# Shaping a minibinder interface on Som1

The target is the mitochondrial export protein Som1 from leotiomyceta, and the sequence used may be one domain of it. The binding site centers on a set of strands and their neighboring loops, which offer both hydrophobic side chains and exposed backbone.

Target sequence: MAPLTAAFPPSKLEEQIQYLPNGRRRKQPVNLKECELKELVQYKCDLDGPKEDPKSKVQCEPILRLFRKCANGLTVETTSWEAESC

Starting 91-residue minibinder: QKSLSAIYDYHLDGLLAEYGEIEYPKPLDKNSPGYYMTHYGSFKKFSKKRFRRQVRIMVRALRKEGYKLSDEDIRQLKRFFKETLEQILNQ

Nothing here is measured: all structures and outcomes are computed predictions.

At the start, binder helix 1 lies against target Q42, C45 and L47, while helix 3 runs along target L40, V41, Y43, V58 and C60. Binder loops reach target F8 to P10, K51 and E52. Each mutant is built on the best binder so far, the incumbent, and compared with it. Mutations always refer to the binder and come in pairs, so their individual roles can only be inferred.

## Helix 3 and the loop before strand 2

If D73N and F80M are applied to the binder, binding is predicted to go up. Binder N73 keeps the aspartate's hydrogen bond to the backbone of target V58 and adds one to that of S56, plausibly because an amide can donate as well as accept. Binder M80 retains target Y43 and C60 and also reaches C45. The pose shifts, bringing binder I22 onto target T75 and binder Q76 onto target V58. Both mutations are carried forward.

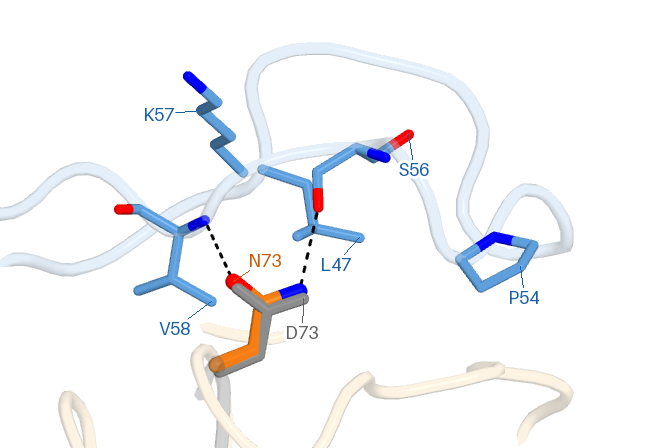
D73N beside target S56, K57 and V58, with the old side chain gray, the new one orange and target residues blue. In every panel, a dashed line is a polar contact in that particular model; only those that persist from model to model count as bonds in the text.

The predicted outcome of Y35E with M80R is a complex of about the same stability. Binder position 35 trades target S80 for A7 and keeps F8. Binder R80 meets the same target residues as the methionine, Y43, C45 and C60, perhaps through its aliphatic stem. The incumbent stays.

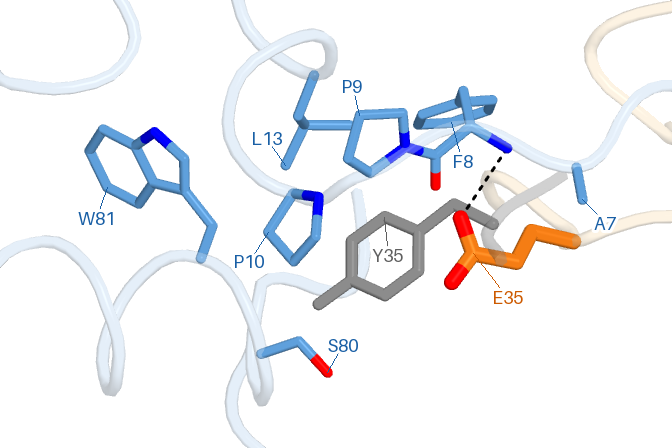
Y35E near target A7, F8 and S80.

Modeled next are K26D and Y35N, which appear to leave binding essentially unaffected. Binder position 26 has no lasting contact with either charge, and N35 exchanges target F8 and S80 for P10. As the pose shifts, binder Y40 replaces I22 against target T75. The ring at position 35 seems dispensable, and neither mutation is kept.

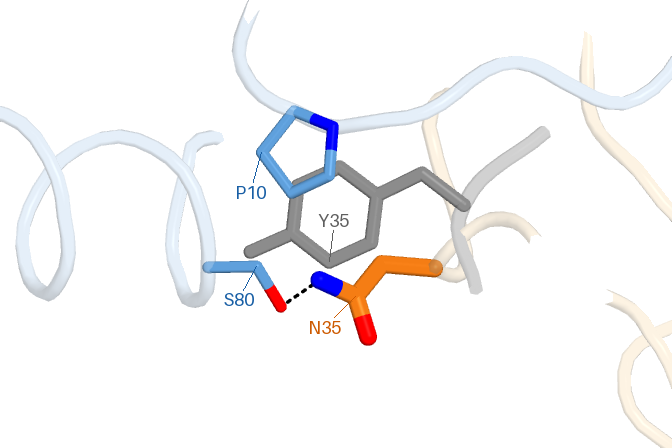
Y35N near target P10 and S80, with the old binder laid onto the new pose.

## Strand 1 and the end of helix 3

Our model suggests that L12M with E23I enhances recognition of the target. Binder M12 rests on target Q42, as the leucine does. In strand 1, E23 only grazes target T75, whereas I23 settles against target V76. A β-branched hydrophobic residue suits both a strand and a valine neighbor, a plausible explanation, though L12M may also contribute. Binder E21 gains a salt bridge with target R26, and binder M37 meets target Q16. This mutant becomes the incumbent.

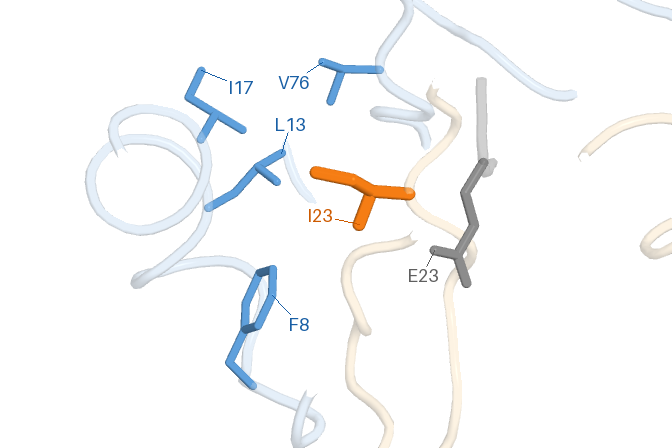
E23I among target F8, L13, I17 and V76, with the old binder laid onto the new pose.

Should the binder carry Y24L and I88F, its predicted affinity rises sharply. Binder Y24 merely brushes target R65, while L24 lies against target F67. Binder F88 keeps target L40 and extends to F67 and T75. Binder I23 adds target F8 and L74 and a backbone hydrogen bond with T75, although binder Y35 loses its hydrogen bonds to target F8 and S80. Together the mutations probably improve hydrophobic coverage and strand pairing. Both are carried forward.

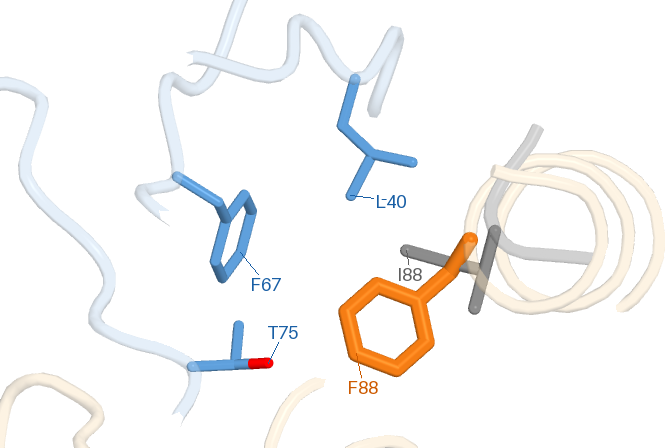
I88F near target L40, F67 and T75.

In the E65D and F88Y mutant, predicted recognition of the target is about the same. Binder position 65 bonds to target K51 through backbone, and shortening the side chain preserves this. Binder Y88 holds target L40 and T75, but both it and binder L24 lose target F67. Those F67 contacts therefore seem not to be essential, and either aromatic ring may serve. The incumbent keeps E65 and F88.

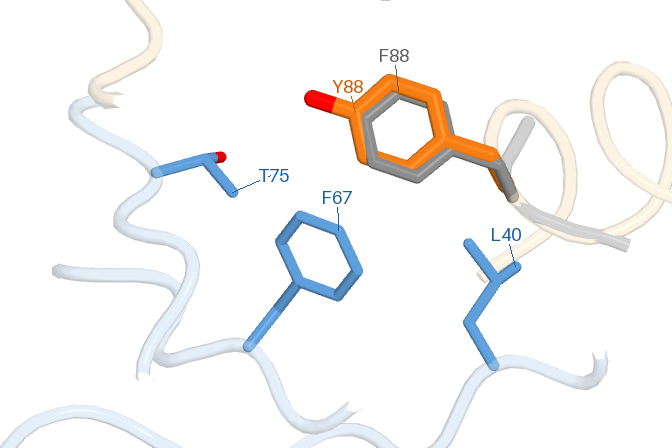
F88Y near target L40, F67 and T75.

## Helices 1 and 3 along the target strands

If L4Y and Y67F are introduced, binding is expected to drop steeply. In the incumbent, binder L4 sits against target C45 and L47, and binder Y67 against target L47 and K51. The mutant cannot be placed reliably on the target, so its contacts offer no explanation. One possibility is that tyrosine is too bulky for the leucine's place. The pair is discarded.

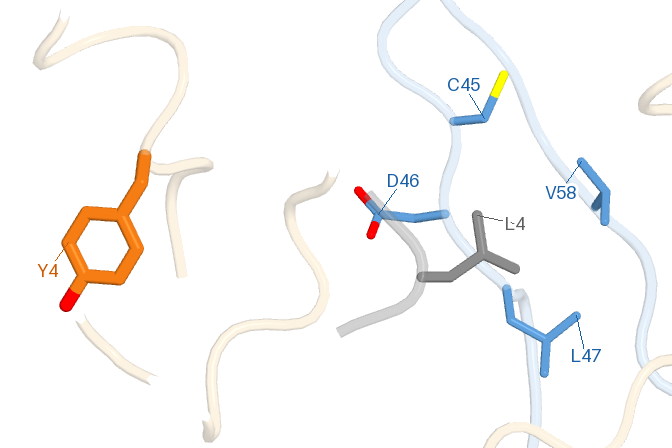
L4Y near target C45, D46, L47 and V58, with the mutant laid onto the earlier design's pose.

The computed outcome of L16Q with Y40V is a strongly destabilized complex. Binder L16 lightly touches target R65 and F67, and Q16 adds only glancing contact with target L40 and Q42. Binder V40 loses the tyrosine's contact with target P21. Binder M12, I23 and L24 also lose target Q42, F8 and F67, respectively. Either the missing ring or a polar residue in place of a supporting leucine could be responsible. Neither mutation is kept.

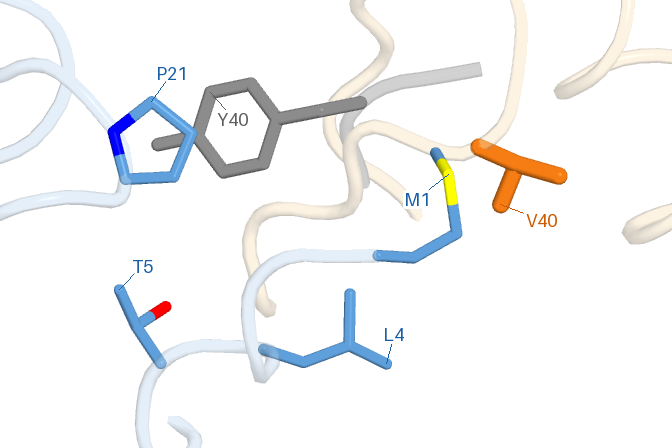
Y40V near target M1, L4, T5 and P21.

The next mutant combines Y35A and Q87F, and in the model it appears to impair binding. Binder Y35 covers target A7, F8 and P9, while alanine hardly reaches A7 and F8. Binder F87 lies on target E39, L40 and V41 but cannot make the glutamine's hydrogen bond to the V41 backbone. Since other replacements at position 35 are tolerated, that lost bond is the likelier cause, though alanine may simply be too small. The incumbent stands.

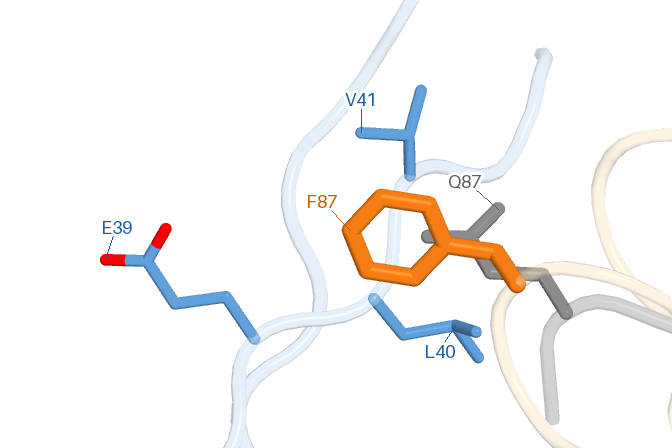
Q87F beside target E39, L40 and V41.

Our model suggests that L16N with E21D greatly hinders recognition. Binder D21 preserves the glutamate's salt bridge with target R26, its contact with L74 and its backbone pairing with T75. Binder N16 skims target Q42 and R65 and no longer touches F67. The pose shifts, binder L24 leaves target F67, and binder Y36 loses its backbone bond to target F8. Suspicion falls more on position 16, where leucine may support the binder's own fold. The mutant is set aside.

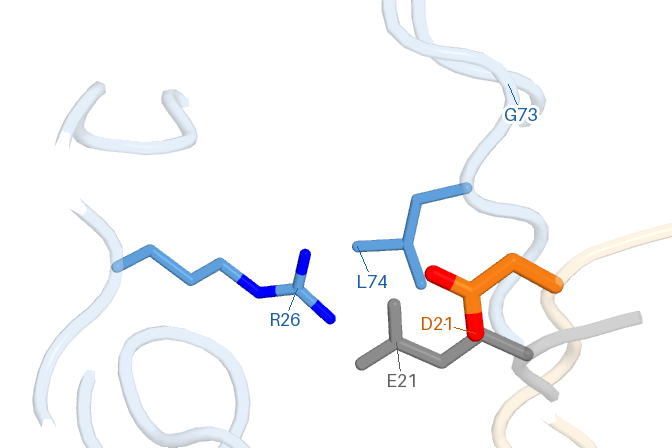
E21D near target R26, G73 and L74.

## The loop after helix 2 and the helical face

Should the binder carry Y67V and K68Y, its predicted affinity holds roughly steady. Binder V67 gives up target L47 but keeps K51. Binder Y68 retains the backbone bond with target K51 and the contact with E52, and adds P54. This loop may rely mainly on its backbone, or the gain may offset the loss. The incumbent is unchanged.

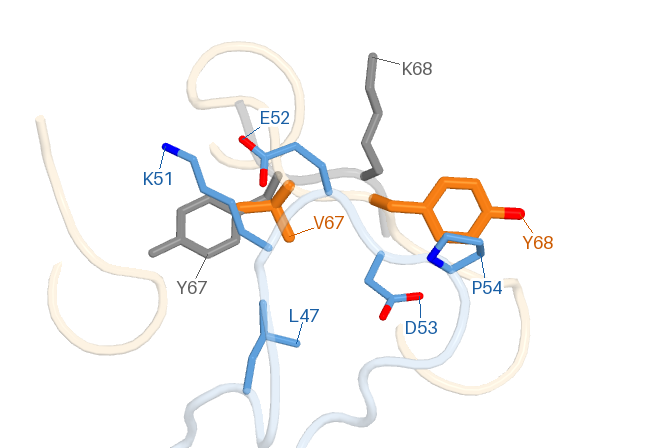
K68Y and Y67V near target L47, K51, E52 and P54.

In the L4F and M80R mutant, modeled recognition is far poorer. Binder F4 keeps target L47 but loses C45, and binder R80 leaves target Y43, only grazing C60 and P62. The pose shifts, and binder I23 and Y36 lose interactions with target F8. M80R is tolerated alongside Y35E in an earlier design, whereas both aromatic replacements of L4 accompany large losses, so crowding at position 4 is the more consistent inference. Neither mutation is retained.

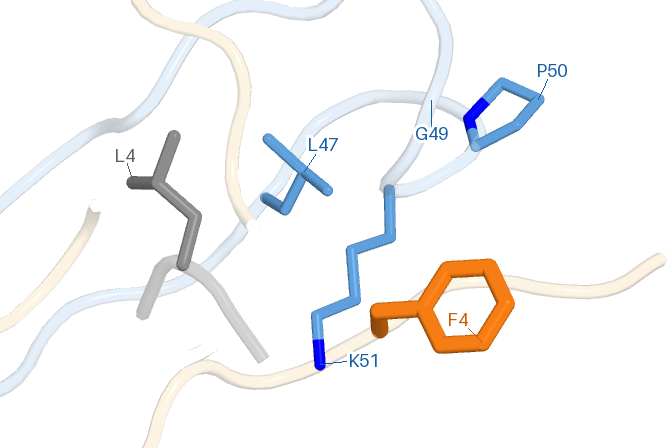
L4F near target L47, G49, P50 and K51, with the old binder laid onto the new pose.

If I22H and Q87L are applied, predicted binding goes down sharply. Binder H22 stays on target T75 and adds a hydrogen bond to it. Binder L87 still touches target V41 but loses both L40 and the bond to the V41 backbone, and binder I23 parts from target F8 and L13. As with Q87F, a nonpolar side chain may leave the target backbone without a partner, though a cost from histidine cannot be excluded. The incumbent remains.

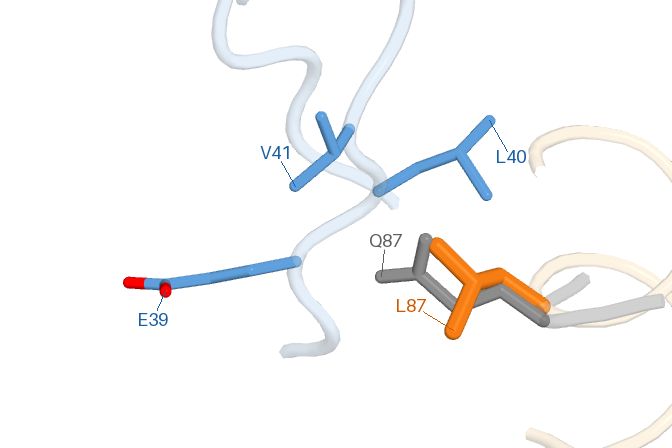
Q87L beside target E39, L40 and V41.

## The binder strands and the middle of helix 1

The predicted outcome of L24A with Y36F is a less stable complex. Binder A24 loses target F67 and only brushes F8 and E77. Binder Y36 pairs its backbone with target F8 and lies against F8, P10 and L13, but F36 makes no persistent contact. Binder I23 also loses target F8, L13 and V76. The whole strand region seems to loosen, whether from the shorter side chain or the missing hydroxyl. The pair is dropped.

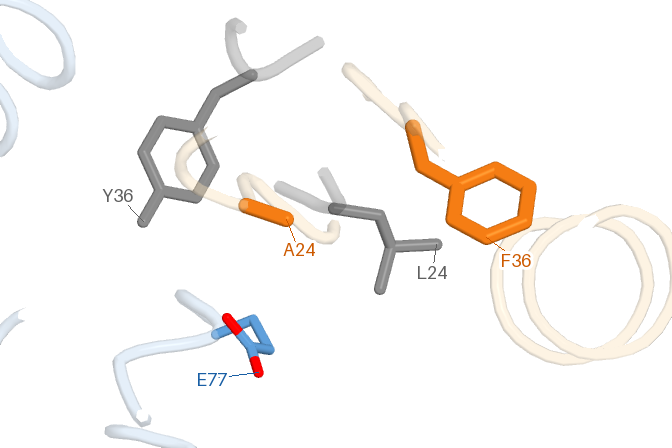
Y36F and L24A with target E77, the old binder laid onto the new pose.

Modeled in this case are D13N and Y35H, which appear to leave binding much as it is. The salt bridge from binder D13 to target R65 becomes a hydrogen bond, and binder H35 covers target A7, F8 and P9 as tyrosine does. Binder D9 gains a hydrogen bond to target Q42. Both replacements seem to preserve the local chemistry well enough, but neither is adopted.

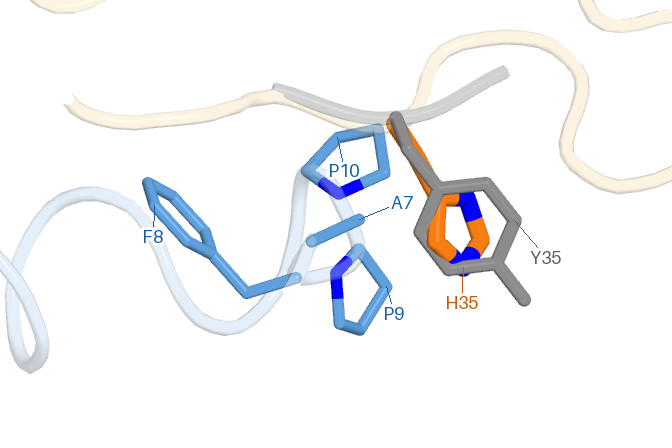
Y35H beside target A7, F8, P9 and P10.

Our model suggests that L16N with Y67F severely hinders recognition. Binder F67 keeps the tyrosine's contacts with target L47 and K51, while binder N16 swaps faint contact with target R65 and F67 for faint contact with Q42. Binder Y36 comes away from target F8 and P10. Every mutant with a polar residue at position 16 fares far worse, whatever its partner mutation, which suggests a structural role that the leucine's sparse contacts do not reveal. The incumbent stays.

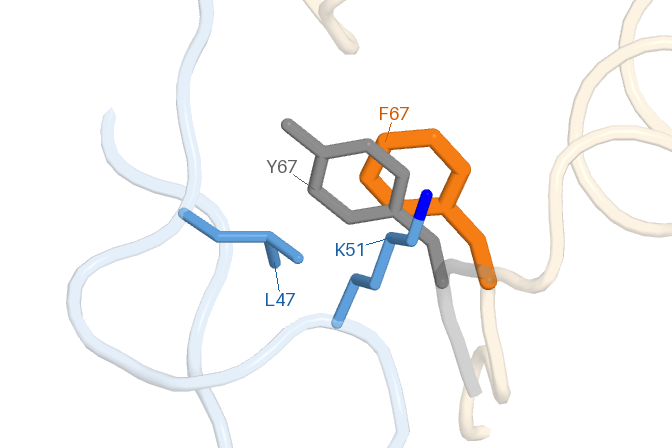
Y67F near target L47 and K51.

## The whole interface

The best design carries L12M, E23I, Y24L, D73N, F80M and I88F. It is predicted to bind far better than the starting design, with a confidently modeled interface.

Final sequence: QKSLSAIYDYHMDGLLAEYGEIILPKPLDKNSPGYYMTHYGSFKKFSKKRFRRQVRIMVRALRKEGYKLSDENIRQLKRMFKETLEQFLNQ

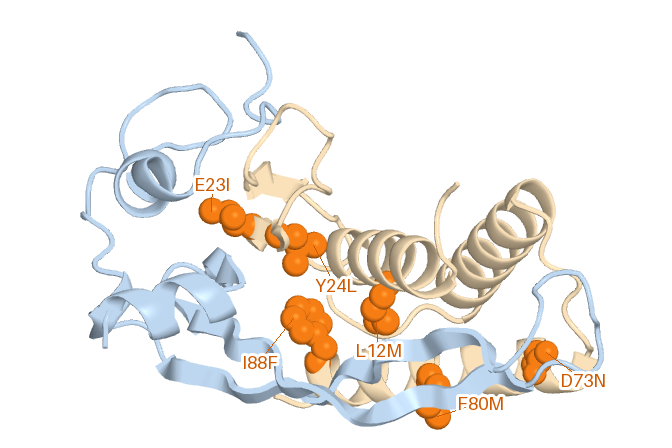
The final complex, with the target pale blue, the binder pale orange and side chains that differ from the start as orange spheres.

The predictions favor a binder that pairs with Som1's exposed backbone and covers the hydrophobic side chains beside it. In strand 1, this means backbone bonds to target T75 and E77, an acidic residue at position 21 facing target R26, a branched hydrophobic residue at 23 among target F8, L13, L74 and V76, and leucine at 24. In strand 2, binder Y36 holds target F8, P10 and L13.

Along helix 3, the favored combination has amides at positions 73 and 87 to bond with target backbone, methionine at 80 against target Y43 and C60, and an aromatic ring at 88 over target L40 and T75. Helix 1 does best with leucines at 4 and 16, and carries methionine at 12 against target Q42. Binder positions 13, 26, 35, 65 and 68 appear more permissive.

With the caveat that no mutation is tested alone, the predictions disfavor aromatic residues at binder position 4, polar residues at 16, nonpolar residues at 87, and trimming 24 and 36 together.